# Mutating a nanobody against a helix-turn-helix protein

A charged protein surface is awkward to bind. Water already satisfies its polar groups, so a binder must replace the hydrogen bonds it displaces while finding nonpolar patches to cover. The site on this target, a helix-turn-helix protein from Phyllobacteriaceae, posed that problem with its mix of acidic, basic and hydrophobic residues.

Target: MAKGRLSADMRDVERPSHRAEAGRWLRQKREAAGLTQRELAEKVGVLYYTYISQVELGQGKIIPERWPAWAEALDVHPRIFSMKMLQSYEPFAYKMIFGDDELQ

Starting nanobody: QVQLVESGGGVVQPGRSLRLSCAASGFTFSSSGMGWYRQAPGKQRELVAYIYAYTSSTRYADSVKGRFTISRDNSKNTMYLQMNSLKPEDTAVYYCARMGYGISSPRYWGQGTQVTVSS

The predicted pose of the binder on its target:
Amino acid sequence: MAKGRLSADMRDVERPSHRAEAGRWLRQKREAAGLTQRELAEKVGVLYYTYISQVELGQGKIIPERWPAWAEALDVHPRIFSMKMLQSYEPFAYKMIFGDDELQ
Amino acid sequence: QVQLVESGGGVVQPGRSLRLSCAASGFTFSSSGMGWYRQAPGKQRELVAYIYAYTSSTRYADSVKGRFTISRDNSKNTMYLQMNSLKPEDTAVYYCARMGYGISSPRYWGQGTQVTVSS
Repeated sequence: MAKGRLSADMRDVERPSHRAEAGRWLRQKREAAGLTQRELAEKVGVLYYTYISQVELGQGKIIPERWPAWAEALDVHPRIFSMKMLQSYEPFAYKMIFGDDELQ
Repeated sequence: QVQLVESGGGVVQPGRSLRLSCAASGFTFSSSGMGWYRQAPGKQRELVAYIYAYTSSTRYADSVKGRFTISRDNSKNTMYLQMNSLKPEDTAVYYCARMGYGISSPRYWGQGTQVTVSS
């Protein structure tokens, strides 16, 4: 019982809500681009479209090396895409770089 | 400086084929999305085909799907458009374009090559 407290951390609490929000945003962009999940999988070079489904449900994340292909396929400026991924997957790093608001 | 030079246009009869080429220089070709556009007299320029930078996946306008094929050869910095089963409605100036970041962001244009399909 006391040991379960030590295994929980801020990343576990943050991950589901941020990834779910990113997943919904990604789905919206895919639908706006007129792509099925299968078409998006092909355009970003992943073997199984079920990975797209998992990411859209917040059950995974896109590794940074793949962000350029996803930004292109979703027709999103790569800076905007990267900021969204950081905000959703690495919120503490995002806050350190951009603050809550961004301005200097 | 970005340069895009189209070639392969001409006058052909309906049902015949043409292959357009776009020779590119002045940028990293292999990391750029590329497109073919066309403009018929009195009409707006329209996207015909797009080839993605990172996967070389393709998208086509509905009016050319199944007849036209876009491809690229990164070793030659060249993009192609194979145009089969040409129709009079395909008559236009065809432009090579370098895209900014995706299918909706053309940034640089070639000077165009005329394709005329008539009997």

Every structure and binding outcome here was computed, not measured. All mutations were in the nanobody, and numbering runs sequentially along each chain, without an antibody scheme.

## Ala53 to Lys, Arg107 to Lys

This variant was predicted to bind far worse than the starting design. Ala53, in the CDR2 loop, had hydrogen-bonded through its backbone to target Glu72, while Arg107 in CDR3 had no stable contact. The mutant could not be placed reliably, leaving the cause unclear.

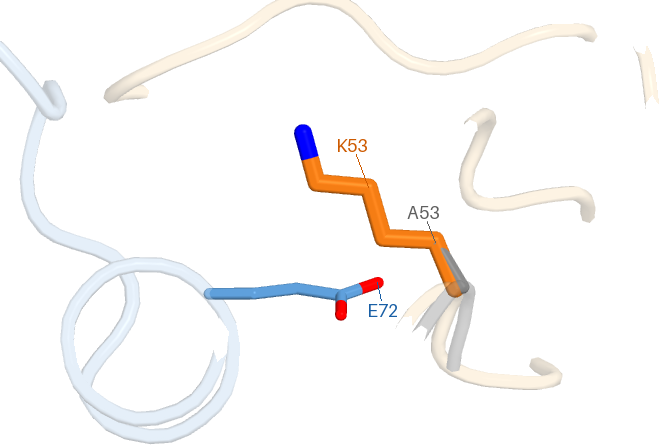
Ala53 to Lys near target Glu72, overlaid on the earlier pose, with the old side chain gray, the new orange and the target blue. Here and below, any dashes link polar atoms that lie close in one sampled model; the text follows the consensus of the predictions, so the two can differ.

## Ile103 to Leu, Ser104 to Thr

When these mutations entered the running best, predicted binding was greatly weakened. Both original CDR3 residues had made backbone hydrogen bonds to target Asp75, with Ile103 adding packing and Ser104 another hydrogen bond. No dependable pose emerged; perhaps the altered branching disturbed the loop.

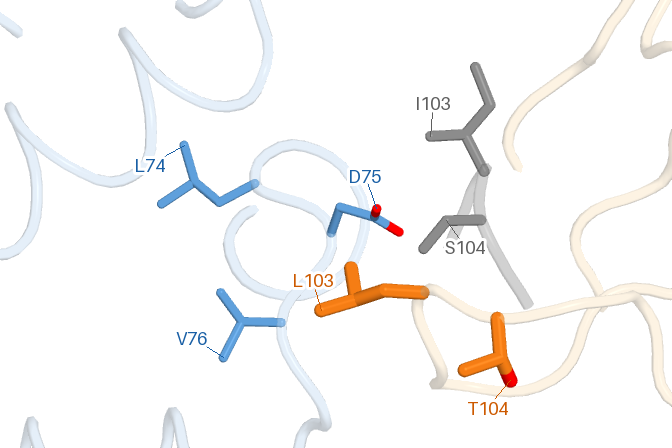
Ile103 to Leu and Ser104 to Thr, overlaid on the earlier pose, with target Leu74, Asp75 and Val76.

## Ser57 to Ala, Met99 to Ala

The prediction classed this mutant as affinity-enhancing, and it became the running best. In CDR2, Ala57 gave up serine's hydrogen bonds to target Glu42 and Lys43 but still rested against the lysine. Position 99 in CDR3 had no lasting contact either way. Exposed hydrogen bonds may have been worth little, though neither mutation can be credited separately.

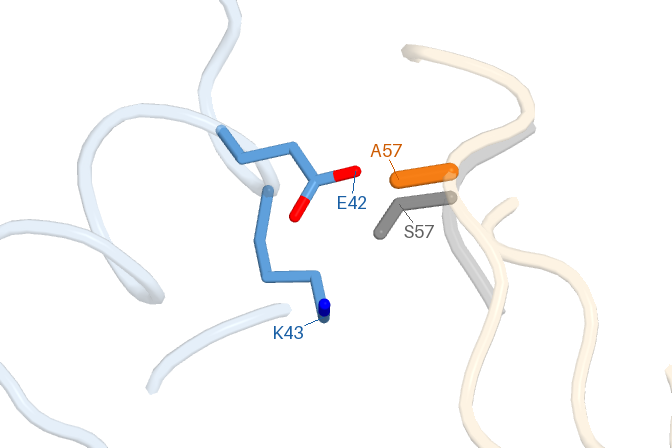
Ser57 to Ala beside target Glu42 and Lys43.

## Ala53 to Lys, Tyr54 to Arg

This variant was expected to bind worse than the running best. Lys53 kept the backbone bond to target Glu72 and also packed against it. Arg54 still touched target Pro68 and Ala69 but lost tyrosine's contact with Glu72, suggesting that a flat ring fitted this helix better.

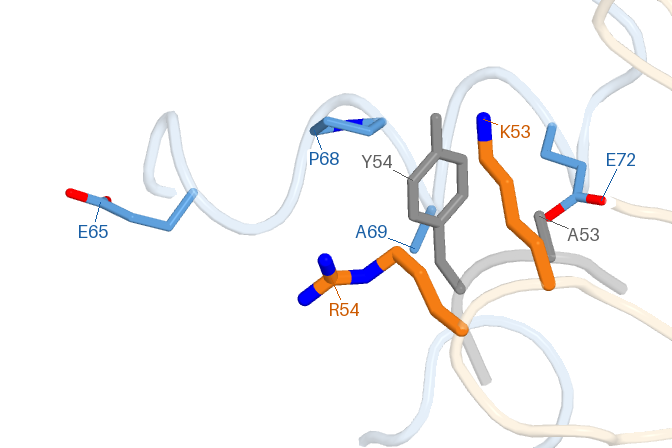
Ala53 to Lys and Tyr54 to Arg with target Glu65, Pro68, Ala69 and Glu72.

## Tyr50 to Lys, Tyr54 to Met

With these CDR2 mutations, modelled binding was sharply weakened. Tyr50 had hydrogen-bonded to target Glu72, and Tyr54 had covered target Pro68, Ala69 and Glu72. The mutant found no convincing pose, possibly because flexible chains replaced two rigid rings.

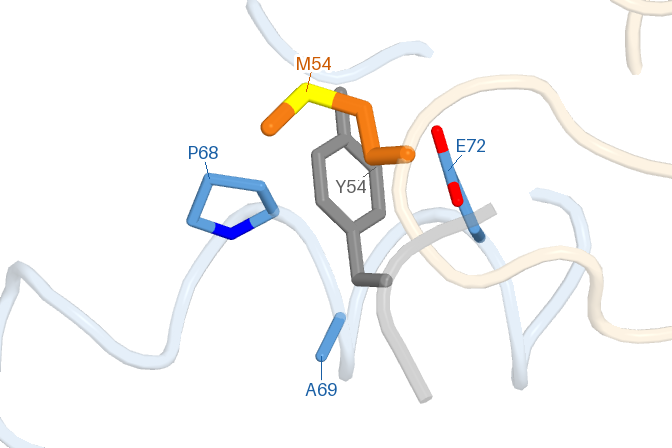
Tyr54 to Met with target Pro68, Ala69 and Glu72.

## Tyr101 to Leu

The Leu101 variant was predicted to bind far worse. In CDR3, Tyr101 had lain across target Asp75, Val76, His77 and Pro78, and without it the nanobody's placement became uncertain. Leucine is hydrophobic too, but probably lacked the breadth to span that stretch.

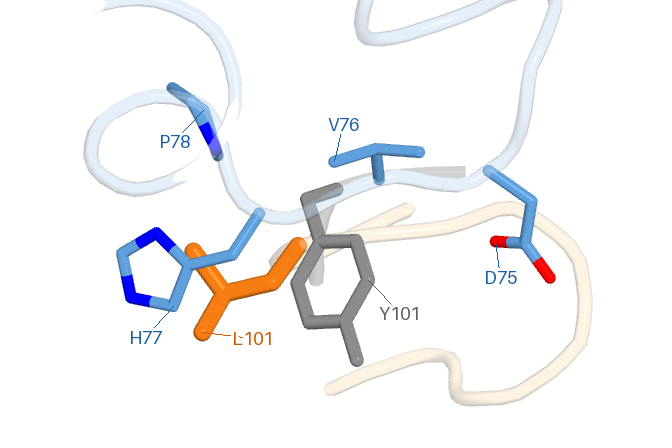
Tyr101 to Leu with target Asp75, Val76, His77 and Pro78.

## Ala53 to Lys

This mutation was computed to be affinity-enhancing and was carried forward. The backbone bond to target Glu72 persisted, and the nanobody's Arg59 regained a contact with target Leu35 seen in the starting design. Positive charge may have suited the acidic neighborhood, although no salt bridge appeared. The result pointed to Arg54 as the liability in their earlier pairing.

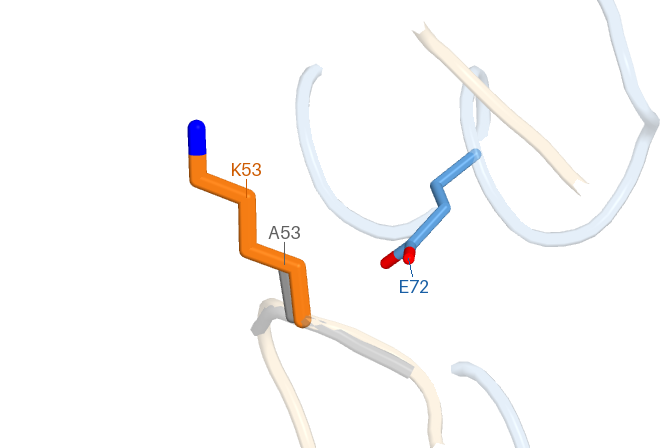
Ala53 to Lys beside target Glu72.

## Arg107 to Lys

When Lys107 was introduced, predicted binding was essentially unchanged, and the mutation was not kept. Neither side chain engaged the target steadily. Lys53 and Lys107 together had fared badly in the starting design, so their effect apparently depended on the surrounding sequence.

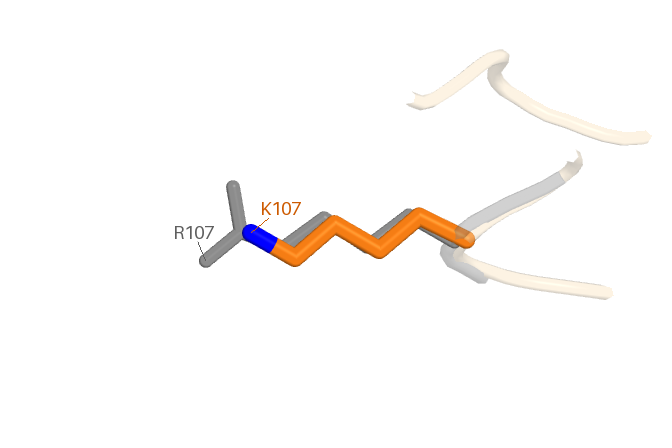
Arg107 to Lys, with no target residue close enough to draw.

## Phe29 to Val, Ser31 to Asp

This variant was predicted to bind better and became the running best. Neither CDR1 position held a stable target contact before or after, so the contacts did not explain the gain. An indirect effect on loop shape was one possibility.

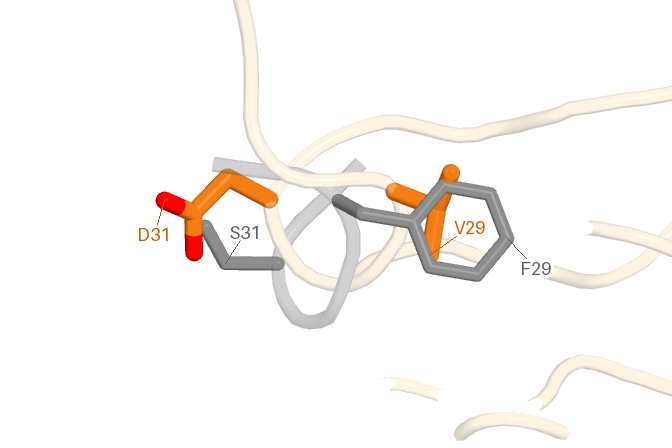
Phe29 to Val and Ser31 to Asp, with no target residue in range.

## Arg107 to Lys, with the new CDR1

On the updated running best, this mutation was classed as affinity-neutral in the prediction and left behind. Position 107 again kept its positive charge and had no regular partner on the target.

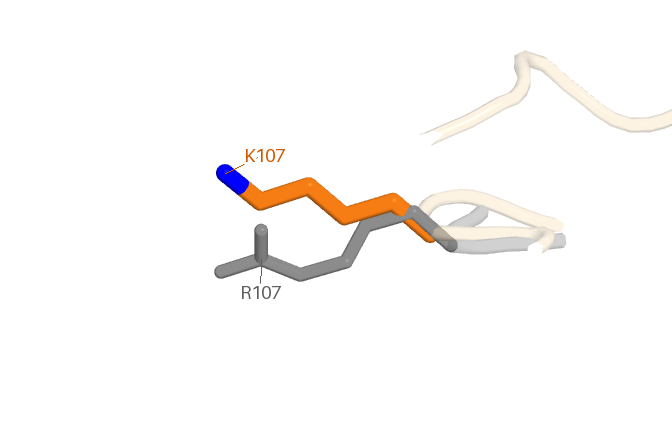
Arg107 to Lys, with no target residue nearby.

## Tyr54 to Leu, Arg59 to Tyr

When this CDR2 pair was introduced, computed binding fell steeply. Tyr54 had packed on target Pro68, Ala69 and Glu72, with a backbone bond to the last. Arg59 had hydrogen-bonded to the backbone of target Ala33 and leaned on Leu35. No reliable pose remained, and either mutation could have been responsible.

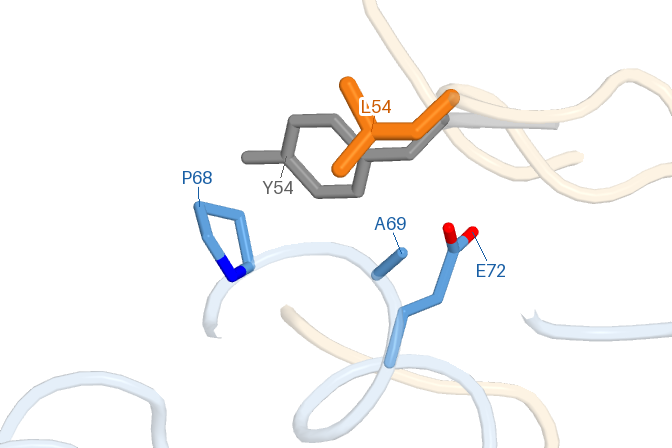
Tyr54 to Leu with target Pro68, Ala69 and Glu72.

## Ser56 to Gly

The Gly56 variant was expected to bind about equally and was not adopted. Although flanked by contacting CDR2 residues, position 56 made no steady contact itself, so removing its side chain presumably cost little.

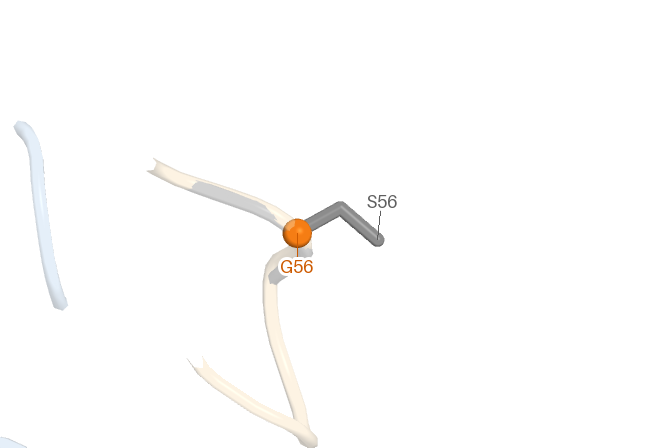
Ser56 to Gly, with no target residue close enough to show.

## Tyr52 to Glu, Ser104 to His

This mutant was modelled as strongly affinity-reducing. Tyr52 in CDR2 had packed against target Lys43, Glu72 and Ala73; glutamate touched only Glu72, bringing two negative charges together. The nanobody's Arg59 also came near the like-charged target Lys43. His104 kept the backbone bond to target Asp75 but traded serine's other hydrogen bond for packing. Repulsion was a plausible cause, though the mutations were not separated.

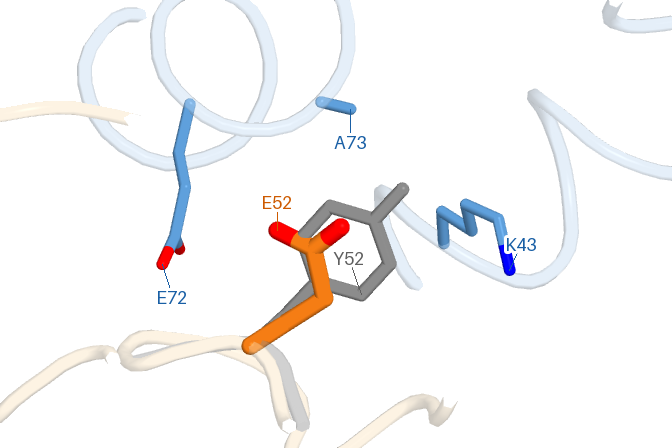
Tyr52 to Glu with target Lys43, Glu72 and Ala73.

## Thr58 to Gln

Introducing Gln58 left predicted binding about the same, and the running best stood. Both residues bonded to target Lys43 through the CDR2 backbone, which probably made the side chain secondary.

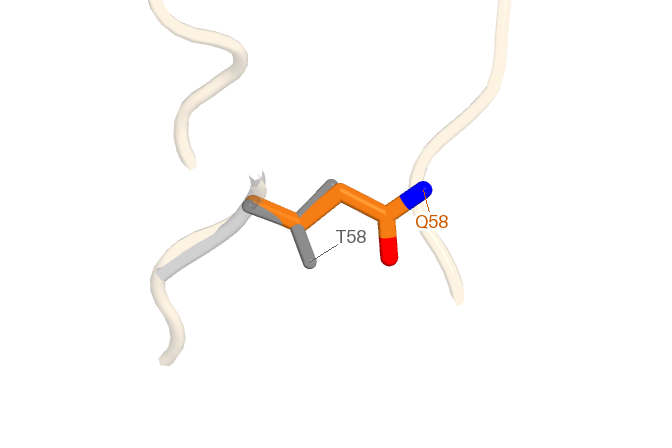
Thr58 to Gln, with no target residue drawn.

## Ser104 to Arg

The Arg104 variant was predicted to bind about as well as the running best and was not retained. Arginine preserved the backbone bond to target Asp75, replacing serine's side-chain hydrogen bond with packing and a salt bridge. The cost of dehydrating and ordering a long charged chain may have cancelled that attraction.

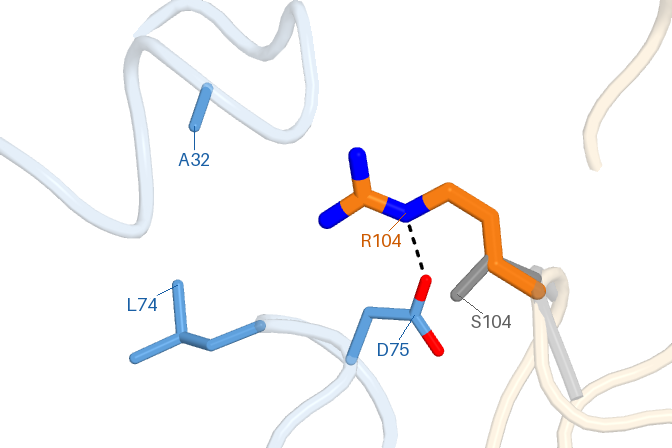
Ser104 to Arg with target Ala32, Leu74 and Asp75.

## Arg59 to Tyr

Alone, this mutation was computed to be severely affinity-reducing. Tyrosine kept neither the hydrogen bond to the backbone of target Ala33 nor the packing on target Leu35. Arginine's reach and hydrogen-bond donors seemed important, and their loss could have accounted for the earlier result with Leu54.

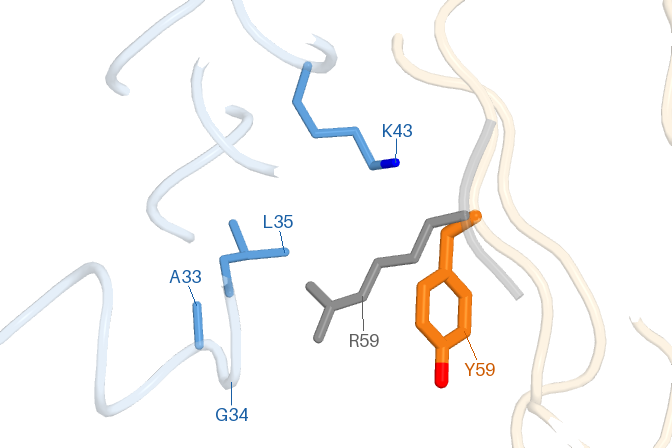
Arg59 to Tyr with target Ala33, Gly34, Leu35 and Lys43.

## Ser56 to Asp, Ser105 to Asp

When these aspartates entered CDR2 and CDR3, predicted binding was greatly weakened. Neither position touched the target consistently before or after, yet the nanobody's Tyr50 lost its hydrogen bond to target Glu72. Extra negative charge near an acidic site may have shifted the interface.

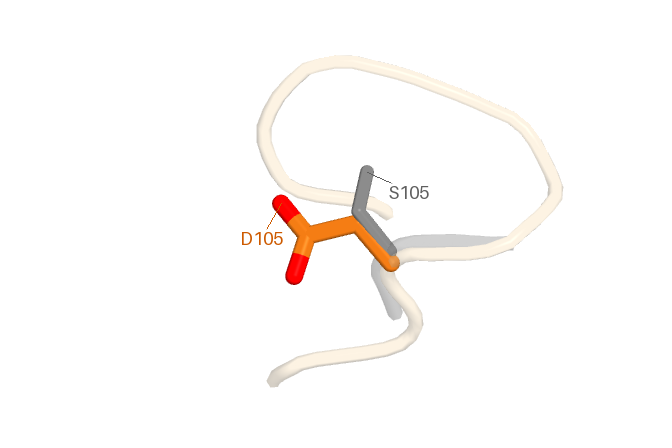
Ser105 to Asp, with no target residue within drawing distance.

## The resulting design

The overall best combined Phe29 to Val, Ser31 to Asp, Ala53 to Lys, Ser57 to Ala and Met99 to Ala. It was predicted to bind far better than the starting nanobody, with a confidently modelled interface.

Final nanobody: QVQLVESGGGVVQPGRSLRLSCAASGFTVSDSGMGWYRQAPGKQRELVAYIYKYTSATRYADSVKGRFTISRDNSKNTMYLQMNSLKPEDTAVYYCARAGYGISSPRYWGQGTQVTVSS

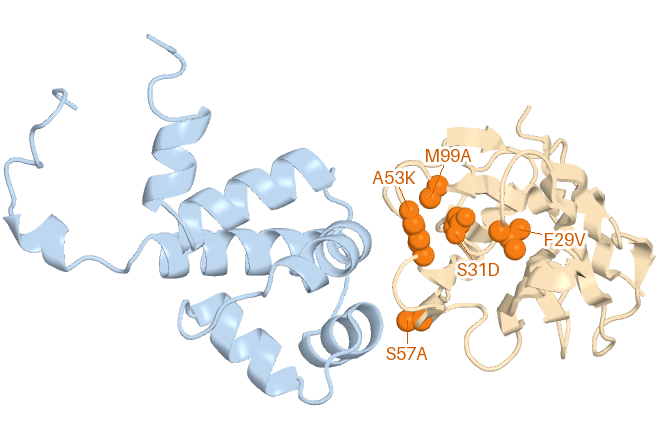
The final complex, with the target pale blue, the nanobody pale orange and the mutated side chains as orange spheres.

## What this target wants

The predictions favored a tyrosine-rich binder face: Tyr50 hydrogen-bonding to target Glu72, Tyr52 and Tyr54 packing around it, and Tyr101 spanning target Asp75 to Pro78. Single mutations gave the clearest support for the binder's aromatic Tyr101 and for Arg59, whose long chain reached target Ala33 and Leu35.

Binder positions 53, 58, 103 and 104 supplied backbone hydrogen bonds. Lysine was preferred to alanine at 53, while 58 tolerated glutamine and 104 arginine. The alanines at 57 and 99 were favored as a pair, as were Val29 and Asp31.

The predictions argued against replacing the interface tyrosines or Arg59, and against Leu103 with Thr104. They also disfavored the mutants carrying acids at 52, or at 56 and 105, so negative charge in CDR2 and CDR3 looked risky even without a direct contact.